Interviewer: The target is a DUF234 domain-containing protein from Thermotoga, possibly just one domain of it.

Target sequence: MYVCKHCGSAMNKDVEIDIVGIKGNTLYVGECKWSNKKIDVRVLDRLRSKVPYLLKDLQVDNLSVVYYLFSRSGFDGLKETEEVKLVELKDLFR

Starting minibinder: QPIEFFIRLFAFMEGLFADYGLAGEFGNPSIELLSDDAESPEEIAEEAKKYFSELLDKYLDEEEKKRAEEEFDAFIERYLEENQ

The predicted pose of the binder on its target:
């Protein structure tokens, strides 16, 4: 099962999340950035801060969370882990 | 995994929309592209394309829409080859 969109306007407009998915016991959240600046830890931290509000909206808990960051211009100071996936948007378009 | 395909597909569509200067227009759709029982990338891709095509009709002329749909199809074909 999958959920591909979260509406943050019901709680707080700053809680909008570009991509949301759930499968099994895993929550997937994604952020896309089209700026000329590289994505750094501040973007990841901001996305992490939205998850508690998302969980309240979905009325679920005890999920493992995986973060996807999609960058036009690359990443600065971030490394992929099992929980953080880094994708350059050029690799999606070719 | 189908969920990871779905995540990448939506990032692709949002990115393509942003290339046309329409970044805000994609960001709030109600999504009924998936069901609890969605089983195959092909089914997901067909539903996503219907949604994507409707958005393209709102904002792009036929030539731009054709190009965008060709890019969509190329993305799907590449993904299916790499993950089959």
């Amino acid at each position: 099962m999958y959920v591909c969109k979260h509406c943050g306007s019901a709680m707080n407009k700053d809680v909008e999340i570009d991509i949301v998915g759930i499968k099994g016991n895993t929550l997937y959240v994604g952020e896309c950035k089209w700026s000329n600046k590289k994505i750094d830890v501040r973007v990841l931290d901001r996305l992490r801060s939205k998850v508690p509000y998302l969980l309240k909206d979905l009325q679920v808990d005890n999920l493992s969370v995986v973060y996807y960051l999609f960058s036009r211009s690359g990443f600065d100071g971030l490394k992929e882990t099992e929980e953080v996936k880094l994708v350059e948007l050029k690799d999606l378009f070719r | 995994q189908p969920i990871e395909f779905f995540i990448r597909l939506f990032a692709f569509m949002e990115g393509l929309f942003a290339d046309y200067g329409l970044a805000g227009e994609f960001g709030n759709p109600s999504i009924e592209l998936l069901s609890d029982d969605a089983e195959s990338p092909e089914e997901i891709a067909e539903e996503a394309k219907k949604y994507f095509s409707e958005l393209l009709d709102k904002y792009l002329d036929e030539e731009e829409k054709k190009r965008a749909e060709e890019e969509f199809d190329a993305f799907i074909e590449r993904y299916l080859e790499e993950n089959q």

Designer: All structures and binding changes here are computed, not measured.

Interviewer: What happens to binding if we go with Ile3Lys, Leu16Ile and Ala18Gly in the binder?

Designer: It's predicted to get weaker, with no reliable pose. In the parent sequence, Ile3 rests against target Lys23 and Tyr28, and Ala18 against target Trp34. Lysine could repel Lys23 and glycine could loosen the first helix, but the three mutations can't be separated.

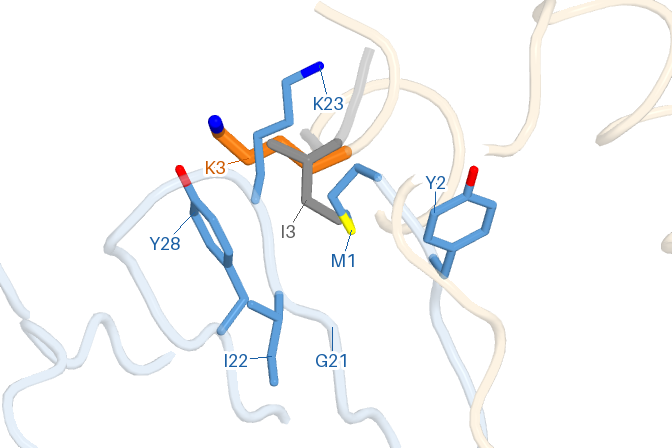
Ile3Lys near target Lys23 and Tyr28, with the old side chain gray, the new one orange and target residues blue. These views use one predicted model apiece and draw its polar contacts as dashes; the text counts only contacts that most of the models share.

Interviewer: Is Pro2Leu a help, a hindrance or neither?

Designer: A predicted help. Proline only grazes target Lys23, whereas leucine settles against target Met1, probably adding hydrophobic contact at the start of the first helix. This variant becomes the parent sequence.

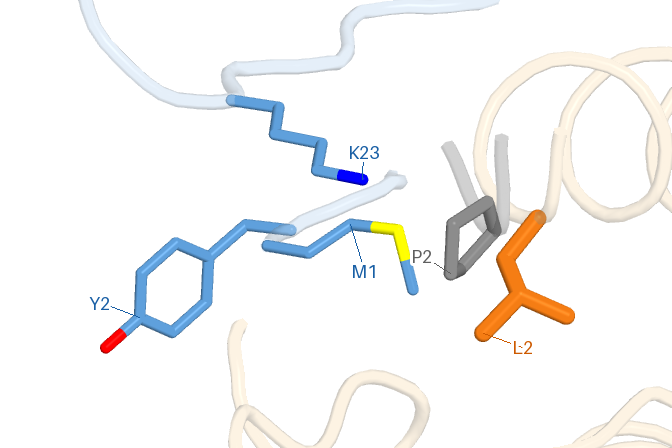
Pro2Leu with target Met1, Tyr2 and Lys23.

Interviewer: How's binding affected by Leu2Ile with Ala23Trp?

Designer: Negatively, in the prediction. Isoleucine still meets target Met1, and tryptophan in the second helix newly reaches target Trp34, so the contacts don't explain the decline. Leu2 and Ala23 stay.

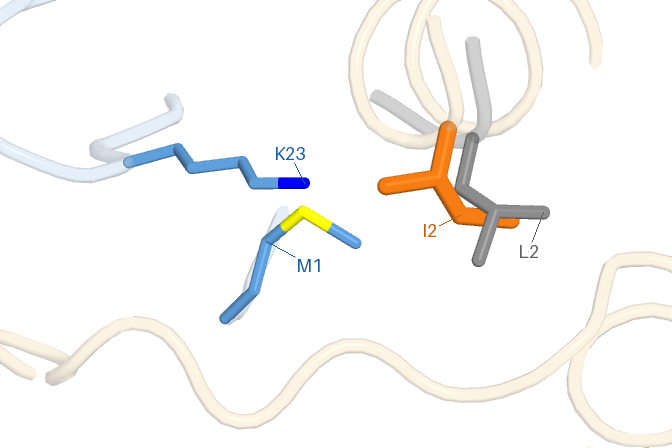
Leu2Ile with target Met1 and Lys23.

Interviewer: Does the Phe6Tyr, Glu82Met variant weaken or strengthen the association?

Designer: Neither, as modelled. The binder shifts, and position 6 gives up target Met1 and Val3 to brush Val20. Meanwhile, binder Met82 and Tyr79 reach target Phe93, and binder Arg8 hydrogen-bonds to the target backbone. Gains and losses may cancel, and neither mutation is kept.

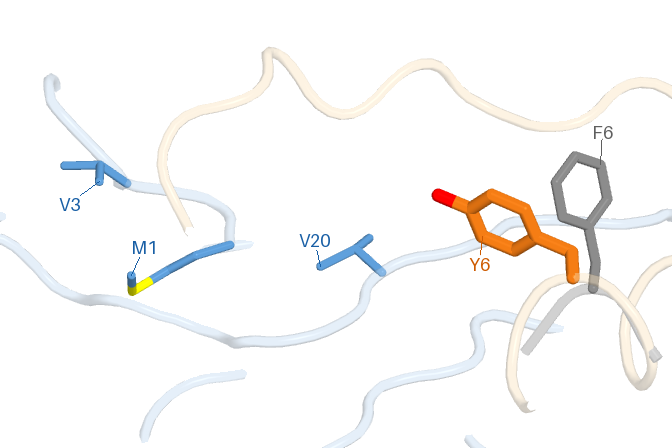
Phe6Tyr with target Met1, Val3 and Val20.

Interviewer: If Leu2Phe, Ala11Glu and Glu82Lys were the only differences from the parent sequence, would binding remain the same?

Designer: No, it's predicted to fall sharply, leaving no dependable pose. Ala11, in the first helix, lies against target Phe70, where a larger, charged side chain could be costly. The other two mutations may contribute.

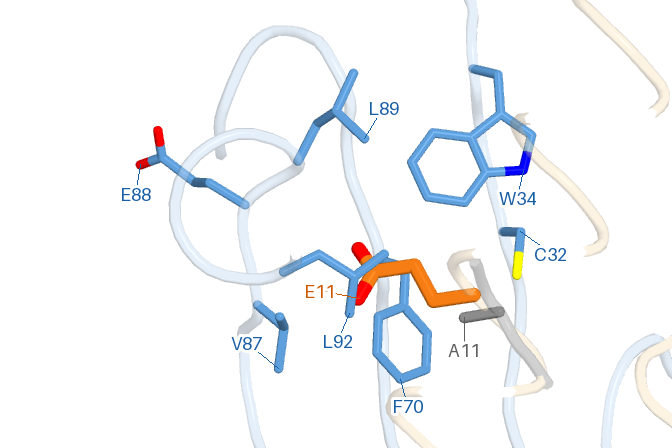
Ala11Glu laid onto the parent pose, near target Trp34, Phe70 and Leu92.

Interviewer: What happens with Phe10Arg?

Designer: Predicted binding weakens. Phenylalanine covers target Val3, Cys4 and Ile19. Arginine keeps only Ile19, and the binder shifts, pulling its Leu2 off target Met1. A charge probably suits this hydrophobic patch poorly.

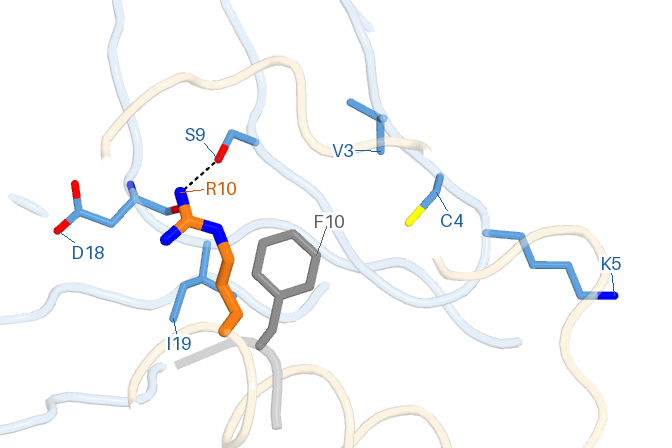
Phe10Arg with target Val3, Cys4, Asp18 and Ile19.

Interviewer: What's your verdict on Ile3Phe, Ala11Leu and Ile31Leu?

Designer: A major hindrance, computationally, and the placement becomes uncertain. Ile3 fits against target Met1, Lys23 and Tyr28, and Ala11 against target Phe70, while loop residue 31 has no stable contact. Extra bulk at 3 or 11 may crowd the interface, even though it's hydrophobic.

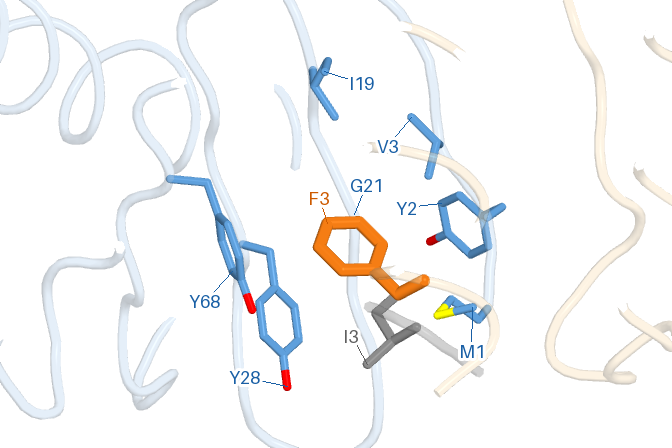
Ile3Phe with target Met1, Gly21 and Tyr28.

Interviewer: How's binding affected by Leu33Phe and Leu34Ile?

Designer: It isn't, really, in the prediction. Neither loop leucine holds the target steadily. Ile34 now touches target Tyr2, and Phe33 forms a backbone-to-backbone hydrogen bond with target Val3, which needs no particular side chain. These contacts seem to add little, and the parent sequence stands.

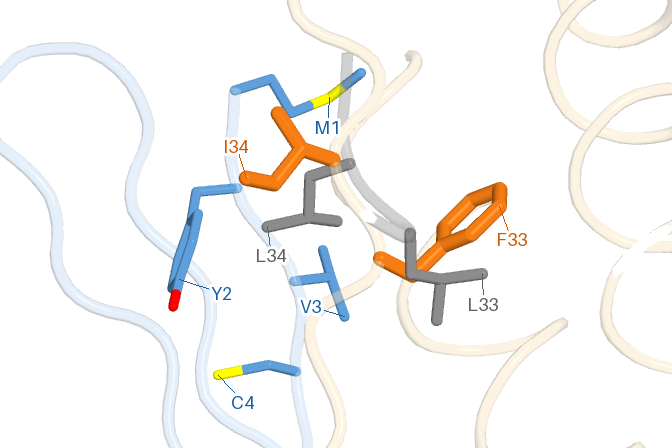
Leu33Phe and Leu34Ile with target Tyr2 and Val3.

Interviewer: Does Glu4Lys weaken or strengthen the association?

Designer: It greatly weakens the predicted association, and no convincing pose emerges. Glu4, in the first helix, hydrogen-bonds to target Tyr68. Lysine reverses the charge and can't accept a bond from the tyrosine hydroxyl, which may be why.

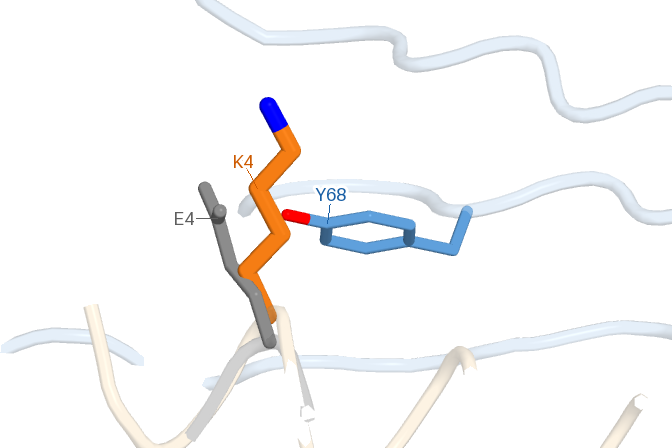
Glu4Lys with target Tyr68.

Interviewer: With Arg8Tyr and Asp19Phe, would binding remain the same?

Designer: No, it's expected to increase. Arg8 touches only target Leu92, while tyrosine spreads across target Tyr68, Phe70, Val87 and Leu92, a surface suited to an aromatic ring. Position 19 loses its salt bridge to target Arg72 and gains no lasting contact. Tyr8 looks like the source, though it isn't tested alone. Both mutations carry forward.

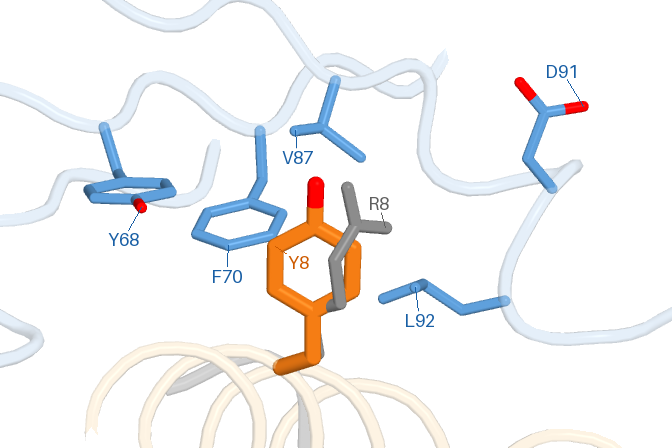
Arg8Tyr with target Tyr68, Phe70, Val87 and Leu92.

Interviewer: What happens if we go with Ala11Glu, Ala18Ile and Ile31Val?

Designer: Modelled binding gets much weaker, without a trustworthy pose. Ala11 and Ala18 sit against target Phe70 and Trp34, and Ile31 here touches target Cys4. Glutamate at 11 is again suspect, but enlarging Ala18 or trimming Ile31 could also matter.

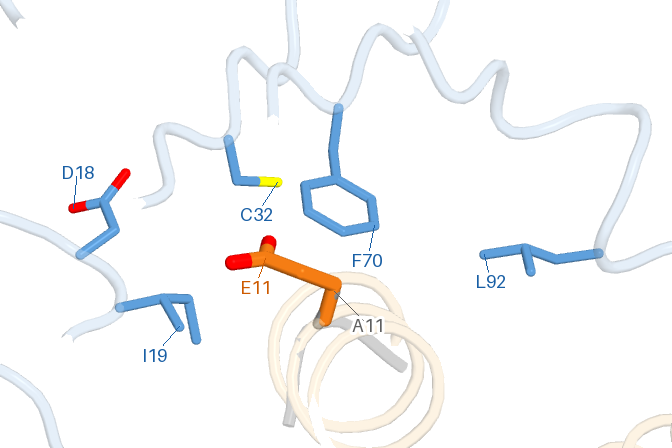
Ala11Glu with target Ile19, Phe70 and Leu92.

Interviewer: Is Phe19Met a help or a hindrance?

Designer: A help, by prediction. Methionine, further along the first helix, reaches target Phe93 where phenylalanine has no stable partner, perhaps because a flexible chain fits more easily. Binder Leu33 also gains a backbone hydrogen bond to target Val3. Met19 joins the parent sequence.

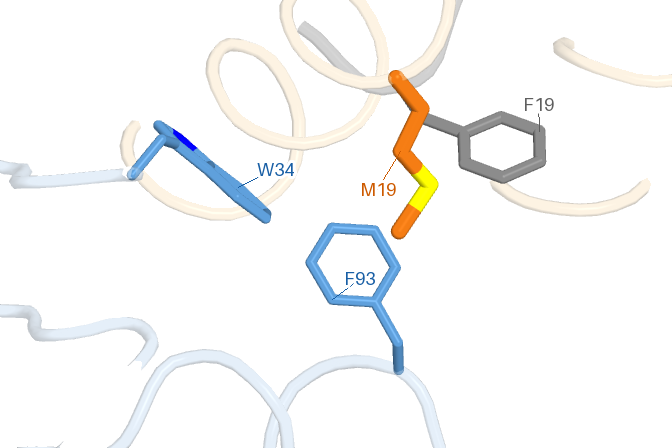
Phe19Met with target Trp34 and Phe93.

Interviewer: How's binding affected by Phe10Arg with Phe12Ile?

Designer: Very negatively, as computed. Ile12 still meets target Leu92 and Phe93. Arg10 keeps target Ile19 and bonds to the backbone of Asp18, but loses Val3, Cys4 and Lys5. The binder moves, breaking the salt bridge between its Glu82 and target Arg94. Arginine is unfavorable alone, and the smaller residue at 12 may compound that.

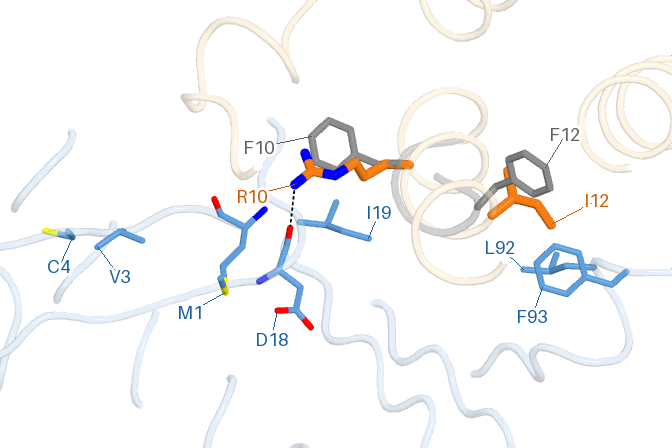
Phe10Arg and Phe12Ile with target Asp18, Ile19, Leu92 and Phe93.

Interviewer: Does Phe10Met weaken or strengthen the association?

Designer: It's predicted to do neither. Methionine also keeps only target Ile19, while binder Ile3 gains target Gly21 and binder Leu33 loses its backbone bond. The ring therefore looks dispensable, suggesting that arginine's problem is its charge or shape. Phe10 stays for now.

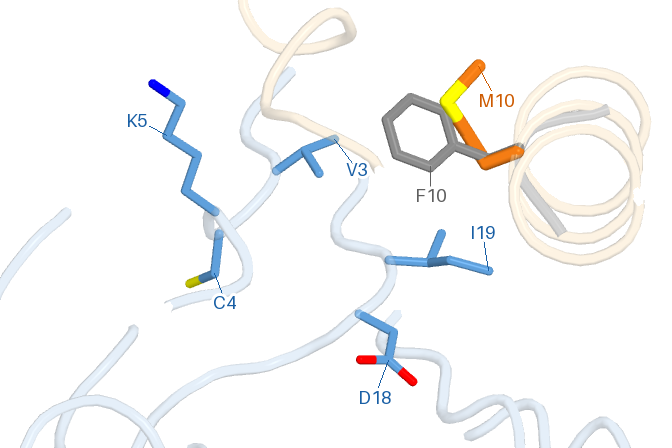
Phe10Met with target Val3, Cys4, Lys5 and Ile19.

Interviewer: If Leu16Glu were the only difference, would binding remain the same?

Designer: No, the prediction drops steeply and offers no reliable pose. Leu16, in the first helix, leans on target Phe93. Glutamate would put a charge against that ring, probably at the cost of shedding its surrounding water.

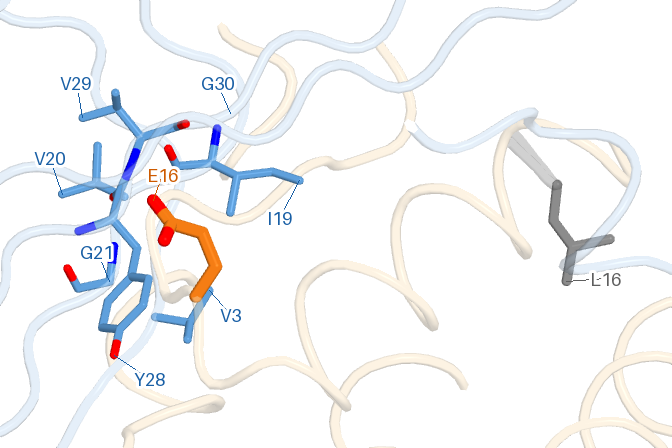
Leu16Glu laid onto the parent pose, with target Ile19, Val20 and Tyr28.

Interviewer: What happens with Phe10Met, Glu14Lys and Leu34Ala?

Designer: Predicted binding improves. Glu14 sits near the like-charged target Asp18, and lysine turns that into a salt bridge while still touching target Cys32. Met10 holds target Ile19, Ala34 lets go of target Tyr2, and a shift brings binder Met19 onto target Trp34. Since Phe10Met alone is neutral, the charge reversal is the likeliest explanation, though it isn't isolated. All three carry forward.

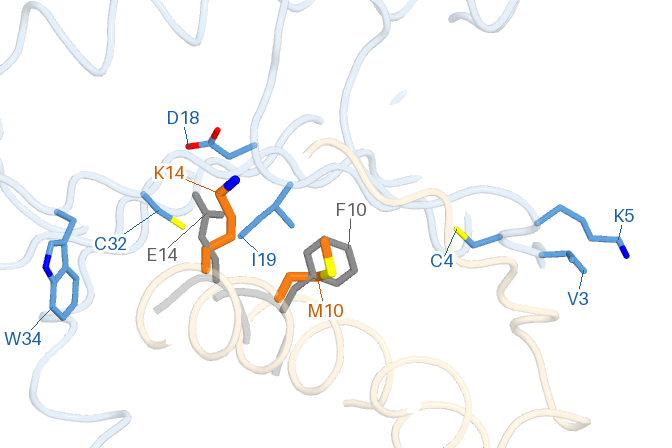
Phe10Met and Glu14Lys with target Asp18, Ile19 and Cys32.

Interviewer: What's your verdict on Ala11Asn?

Designer: A large predicted hindrance, with no credible pose. Here the alanine against target Phe70 is the only residue changed. With the glutamate and leucine variants, this suggests a tight, nonpolar spot with room for little beyond a methyl group.

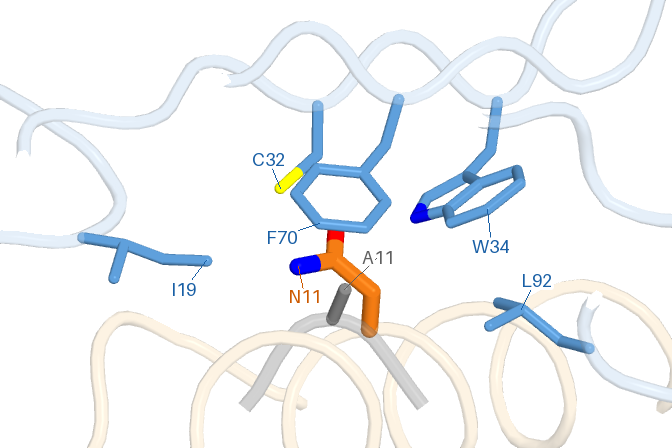
Ala11Asn with target Ile19, Phe70 and Leu92.

Interviewer: How's binding affected by Tyr8Arg and Ala11Thr?

Designer: Severely for the worse, as modelled, and the pose is again uncertain. The variant removes the ring lying across target Tyr68, Phe70, Val87 and Leu92, and puts a branched side chain by Phe70. Earlier parent sequences dock with Arg8, so I suspect threonine, but both may count.

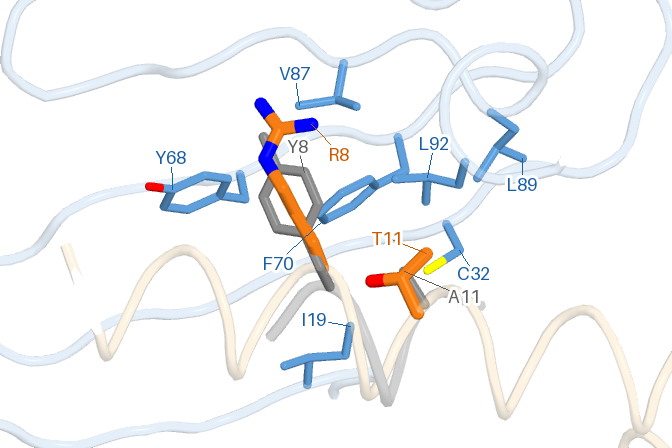
Ala11Thr and Tyr8Arg with target Tyr68, Phe70, Val87 and Leu92.

Interviewer: Does the Ser35Trp, Phe75Leu variant weaken or strengthen the association?

Designer: It's predicted to weaken it greatly. Loop residue 35 goes from no regular contact to skimming target Met1 and Ile22. Leu75, in the fourth helix, keeps phenylalanine's contact with target Leu92. But the binder shifts, taking its Leu16 and Met19 off target Phe93, and Met19 off target Trp34. Either mutation could be responsible.

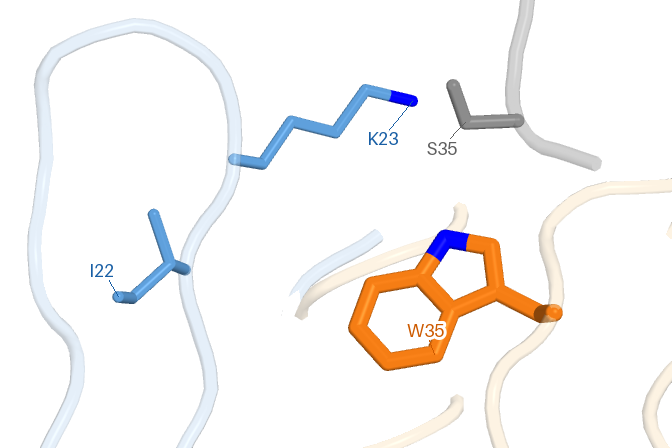
Ser35Trp with the old binder laid onto the new pose, near target Ile22 and Lys23.

Interviewer: Which design comes out best overall?

Designer: The one carrying Pro2Leu, Arg8Tyr, Phe10Met, Glu14Lys, Asp19Met and Leu34Ala relative to the start. Its predicted binding is far better, and its interface is modelled with confidence.

Final sequence: QLIEFFIYLMAFMKGLFAMYGLAGEFGNPSIELASDDAESPEEIAEEAKKYFSELLDKYLDEEEKKRAEEEFDAFIERYLEENQ

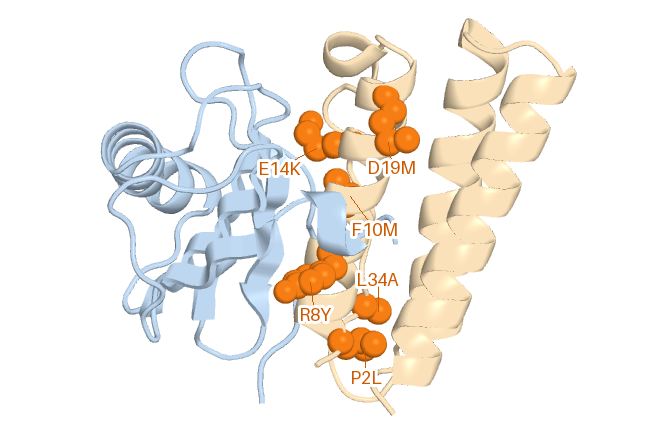
The final complex, with the target pale blue, the binder pale orange and side chains that differ from the start as orange spheres.

Interviewer: What does this target want from a binder?

Designer: The predictions favor a largely hydrophobic first helix laid across the target's strands. Binder Ile3 and Ile7 cover target Tyr28, with Ile7 and an aromatic Tyr8 meeting target Tyr68 and Phe70. Position 10 takes phenylalanine or methionine against target Ile19, and position 11 favors alanine against Phe70. Binder Phe12, Leu16 and Met19 gather around target Phe93, Ala18 and Met19 meet target Trp34, and binder Phe75 rests on target Leu92. Leucine is preferred to proline at 2, although its contact with target Met1 doesn't persist.

The favored polar partners are binder Glu4 for target Tyr68, Lys14 for target Asp18, and Glu82 for target Arg94. The predictions argue against anything larger than alanine at 11, lysine at 4, arginine at 10 and glutamate at 16. Changes at 3 and 18 also warrant caution, though they appear only in combinations.